# Substitutions in a minibinder against a histidine kinase

The target is a histidine kinase from Actinomycetota, possibly a single domain of it.

Target sequence: MNSSPNTERSRLARELHDGLAQELAAVGYQLDQVVGDPSLDNNNRRVIREIRSTLSGVIKQVRDEIFELRNDSSKSSTLQISEQVGSILENSNIELIFTGQIQLRSTTKFDVLRAIRELVINAKRHSGCSQITINLEPDKITIIDNGSGGAKSRNGSYGLTGVSERMHLIGAKVNIDSNTDGTKVEIILN

Starting binder sequence: MDEIEEIWIRMKKAYEDYFEEVRRQGQPITRQDRLIENFFKVLTLLAMAILHLKRQGITSPSLIKHIKKLEKHARRLEKILERKIEYGKRLHRQ

All structures and effects on binding are computed rather than measured, and reflect a prediction model's assessment of the interface.

## Step 1. A49->I

A49, on binder helix 2, rests against target I51. With A49->I, the binder is expected to bind about as tightly, so the starting design remains the incumbent. Isoleucine keeps that contact and also reaches target L31, which suggests room for a larger aliphatic group but little reward for supplying one.

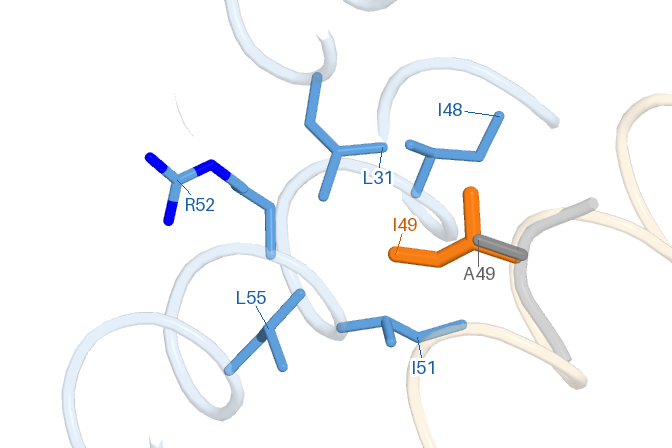
A49->I near target L31, I48 and I51, with the old side chain gray, the new one orange and target residues blue. Dashes in these pictures mark polar contacts in a single prediction; the text counts only contacts that most of the models share.

## Step 2. V42->G

V42, on binder helix 2, contacts target L24, L55 and V58. The binder bearing V42->G is predicted to stick to the target better than the incumbent, and replaces it. Glycine only grazes those residues, but binder F39 now meets target L24, and binder R31 and M48 reach target L69 and I51, respectively. Removing the side chain may let the helix settle more favorably, although hydrogen bonds to target Q61 and N44 are lost.

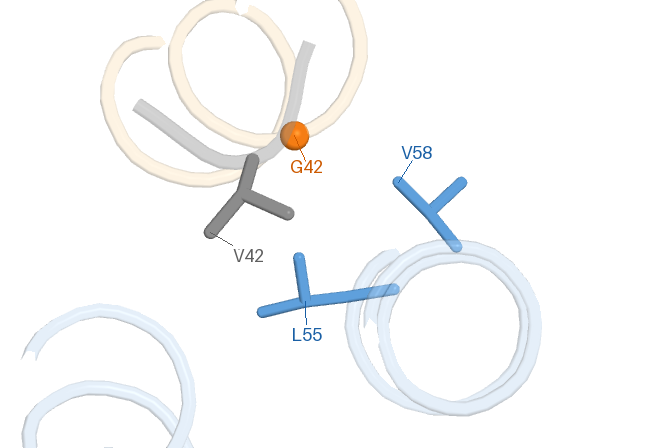
V42->G near target L55 and V58, with the old binder superposed on the new pose.

## Step 3. L45->N

L45, on binder helix 2, lies against target I51, T54 and L55. Under L45->N, the predicted affinity falls sharply, and the substitution is dropped. The model cannot place this variant with confidence, so its contacts are unknown. A polar amide is probably a poor replacement for leucine on this largely hydrophobic patch, where it would shed water with few hydrogen bonds in return.

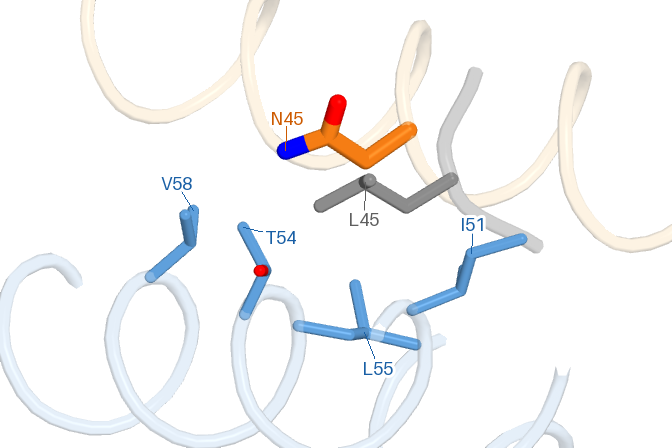
L45->N near target I51, T54, L55 and V58.

## Step 4. E37->Q/K84->L

E37, on binder helix 2, has no stable target contact, and K84, on helix 3, only brushes target E8. The binder bearing E37->Q/K84->L is modelled to engage the target far more tightly than the incumbent does, and both substitutions are carried forward.

Binder Q37 still has no stable partner, whereas L84 sits against target L16 and L20. The pose shifts: binder Q32 and I36 leave target L12, Q32 forms a hydrogen bond to target H17, and binder L35 trades target L16 for H17. Leucine plausibly suits the two target leucines better than a charged lysine would. Removing the charge at binder position 37 may also matter, and neither substitution is tested alone.

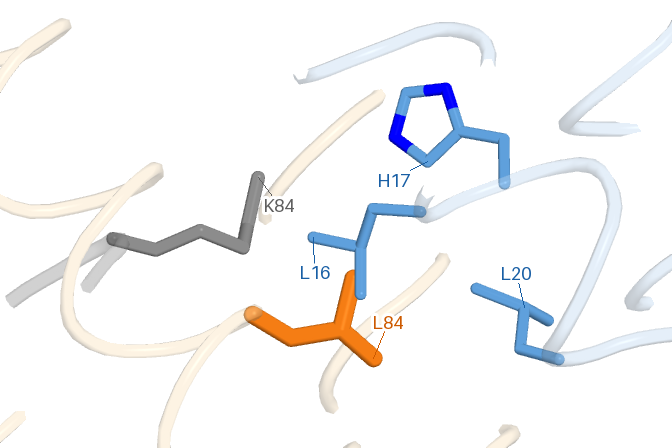
K84->L near target L16, H17 and L20, with the old binder superposed on the new pose.

## Step 5. R31->Y

R31, on binder helix 2, leans on target E68 and L69. With R31->Y included, the binder is predicted to track the incumbent closely, and the change is not kept. Tyrosine touches the same residues, so its ring can apparently stand in for the long arginine side chain.

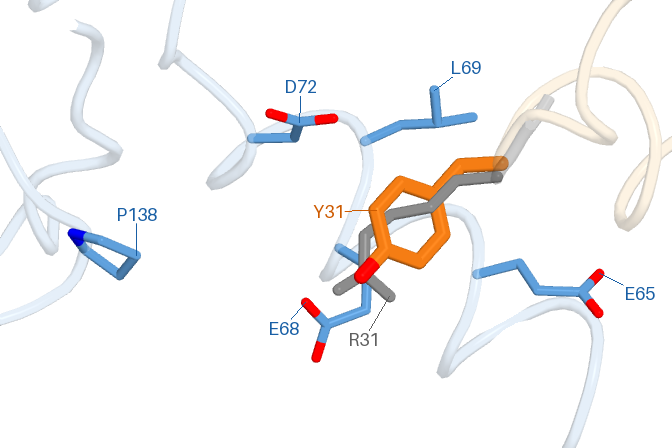
R31->Y near target E65, E68, L69 and D72.

## Step 6. L84->I

Binder L84 contacts target L16 and L20. By the model's reckoning, the L84->I variant is about as good a binder as the incumbent, which stays. Isoleucine retains target L16 but loses L20, suggesting that the exact shape of this hydrophobic side chain is not critical.

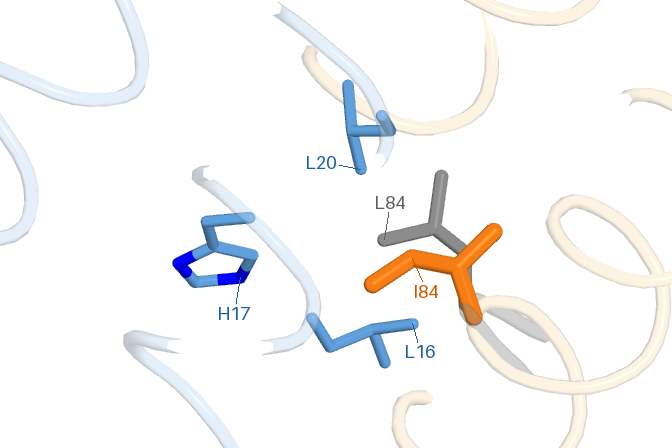
L84->I near target L16, H17 and L20.

## Step 7. A49->Y

Binder A49 still faces target I51. With A49->Y, the binder is expected to bind less tightly, and alanine is retained. Tyrosine spreads across target N44, V47, I48 and I51, while farther along the helix binder R34 loses its salt bridge to target E65 and binder R31 leaves target L69. Since isoleucine is tolerated in the starting design, the larger ring may exceed the available space and disturb the seating of helix 2.

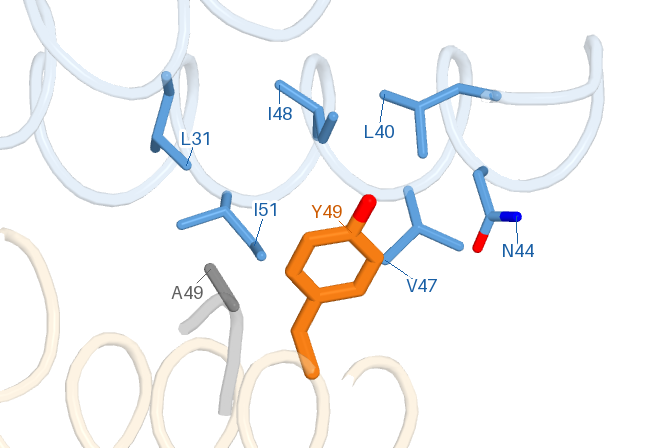
A49->Y near target N44, V47, I48 and I51.

## Step 8. P28->K

P28 lies in a binder loop without lasting target contact. The binder bearing P28->K is predicted to stick about as well as the incumbent, which is unchanged. Binder R31 gains a contact with target D72, but the lysine finds no stable partner, probably explaining its lack of effect.

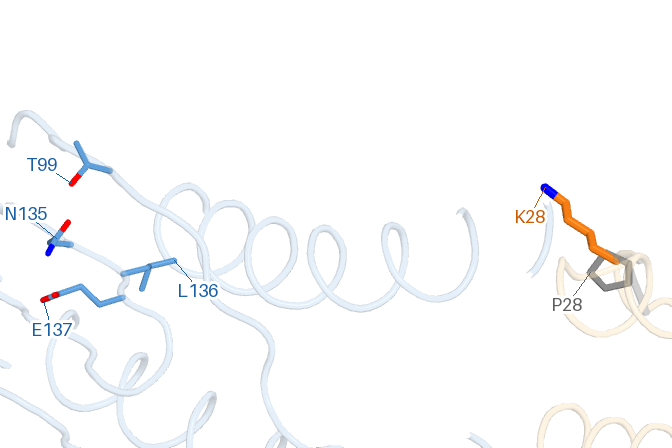
P28->K with target T99, N135, L136 and E137.

## Step 9. Q25->N/R90->E

Neither Q25, on binder helix 1, nor R90, on helix 3, touches the target consistently. Under Q25->N/R90->E, the computed affinity hardly moves, and the pair is set aside. Binder N25 remains out of contact, and E90 only skims target R9, perhaps too loosely for their opposite charges to help.

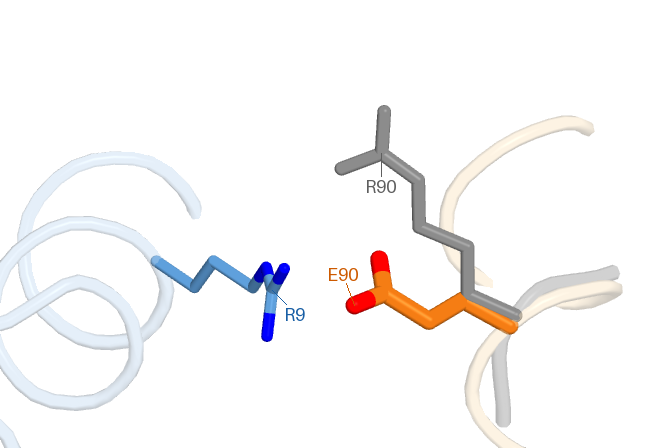
R90->E near target R9.

## Step 10. S62->R

S62, on binder helix 3, forms a hydrogen bond with target D37. The binder bearing S62->R is modelled to engage the target about as tightly as the incumbent does, so serine stays. Arginine makes a salt bridge with target D37, while binder H66 loses contact with that aspartate. One polar interaction seems to replace another without net gain.

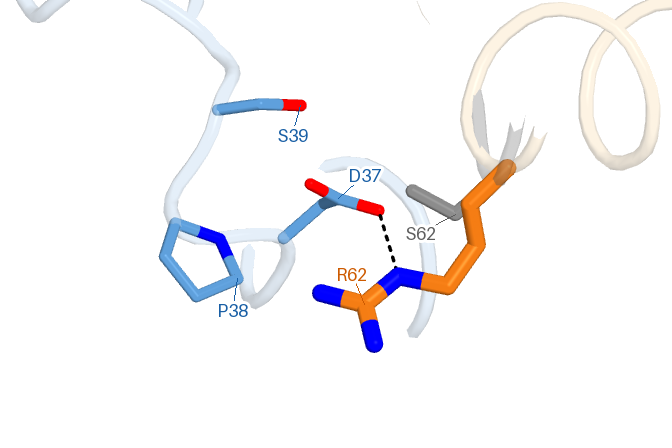
S62->R near target D37, P38 and S39.

## Step 11. R34->E/L91->F

R34, on binder helix 2, forms a salt bridge with target E65, while L91, on helix 3, has no stable partner. With R34->E/L91->F in place, the binder is expected to keep pace with the incumbent, and neither substitution is adopted. Binder F91 stays off the target, and E34 puts a like charge beside target E65. A new hydrogen bond from binder N38 to that glutamate may compensate, or the original bridge may contribute little.

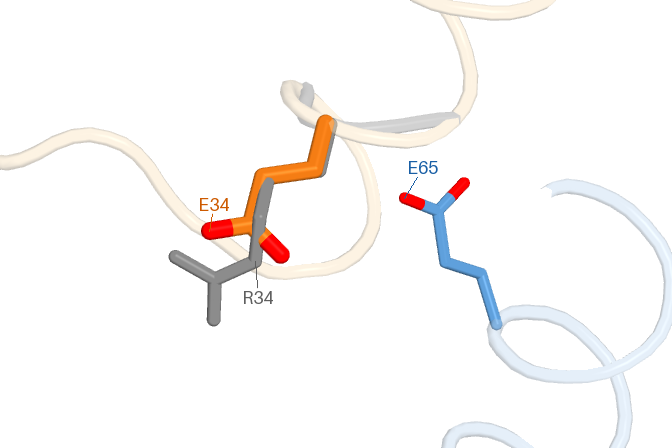
R34->E near target E65, with the old binder superposed on the new pose.

## Step 12. L91->V

Binder L91, which lacks a lasting target contact, is now changed alone. The model rates the L91->V variant about as good a binder as the incumbent, which stands. Valine likewise finds no partner. The salt bridge from binder R34 to target E65 disappears again, further suggesting that it is dispensable.

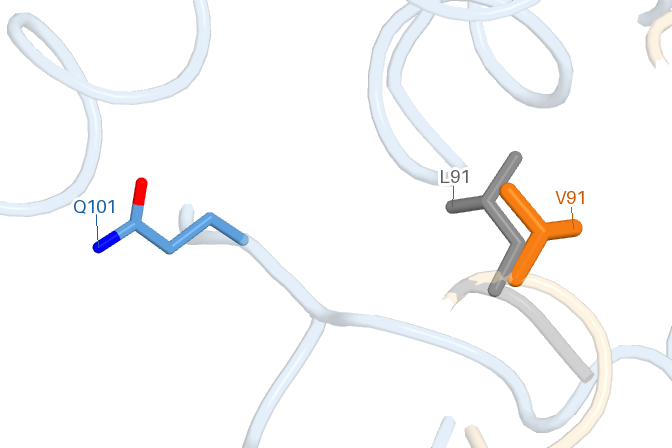
L91->V with target Q101.

## Step 13. H66->Q

H66, on binder helix 3, hydrogen-bonds to target Q30 and touches target Q33, V34 and D37. With H66->Q, the binder is expected to bind about as tightly, and histidine is kept. Glutamine lies against target Q33 and V34 and hydrogen-bonds to D37 and the V34 backbone, apparently an equivalent way to satisfy this partly polar surface.

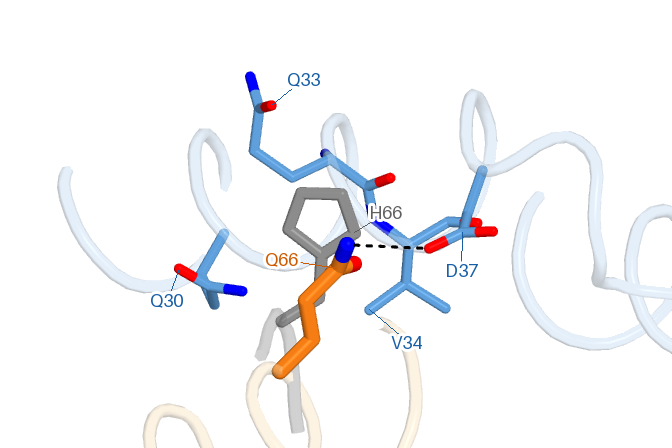
H66->Q near target Q30, Q33, V34 and D37.

## Step 14. F39->I/R76->V

F39, on binder helix 2, contacts target L20 and L24, and R76, on helix 3, makes a salt bridge with target E23. The binder bearing F39->I/R76->V is predicted to stick about as well as the incumbent and does not replace it. Isoleucine keeps only target L20, and valine touches target E23 without pairing charges. New contacts from binder L35, N38 and H73 to target L69, V62 and E23, respectively, may offset the losses.

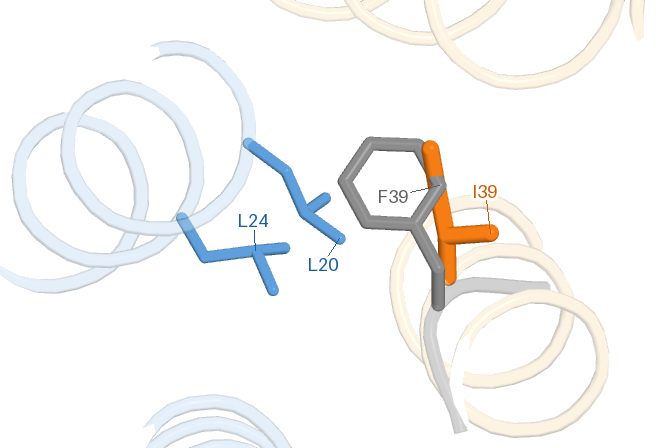
F39->I near target L20 and L24.

## Step 15. Q56->S/S62->K

Q56, on binder helix 2, meets target N44, and binder S62 hydrogen-bonds to target D37. Under Q56->S/S62->K, the predicted affinity is essentially unchanged, and the incumbent is retained. Both new side chains make only glancing contact with those partners, suggesting that these polar interactions add little.

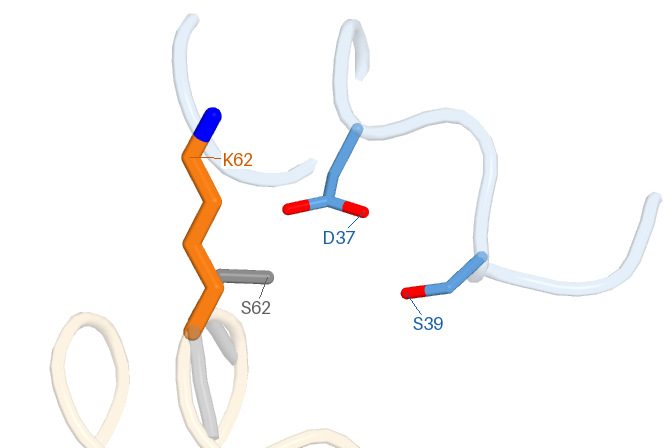
S62->K near target D37 and S39.

## The final design and what the target favors

The best design is the one from step 4, carrying E37->Q/V42->G/K84->L. It is predicted to bind far better than the start, with a confidently modelled interface.

Final binder sequence: MDEIEEIWIRMKKAYEDYFEEVRRQGQPITRQDRLIQNFFKGLTLLAMAILHLKRQGITSPSLIKHIKKLEKHARRLEKILERLIEYGKRLHRQ

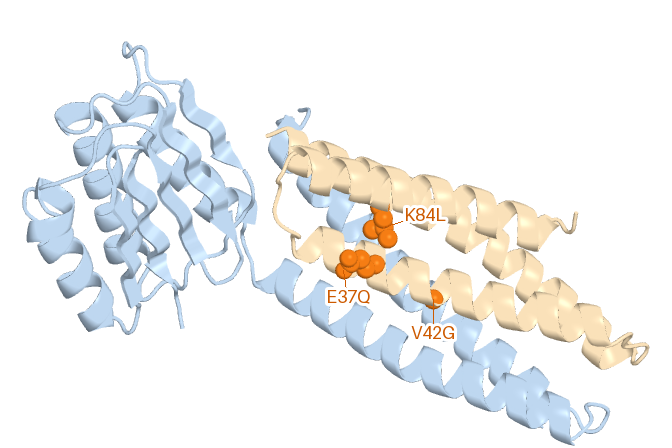
The final complex, with the target pale blue, the binder pale orange and side chains that differ from the start as orange spheres.

The predictions favor a binder whose helices 2 and 3 cover the target's hydrophobic helical surface. Binder L35, F39, L77, I80 and L84 together cover target L16, L20 and L24, while binder L45, A49 and L53 cover target I48, I51 and L55. The clearest preferences on the binder are leucine over asparagine at 45 and glycine over valine at 42. An aliphatic residue at 84, either leucine or isoleucine, is favored in combination with Q37, although their contributions are not separated.

The surrounding positions appear more permissive: binder 31, 34, 56, 62, 66 and 76 all accept the replacements tried, and variants that gain or lose a salt bridge can rank level with the incumbent. The predictions argue against a polar side chain such as asparagine at binder position 45, and against a bulky ring at 49, where alanine suffices.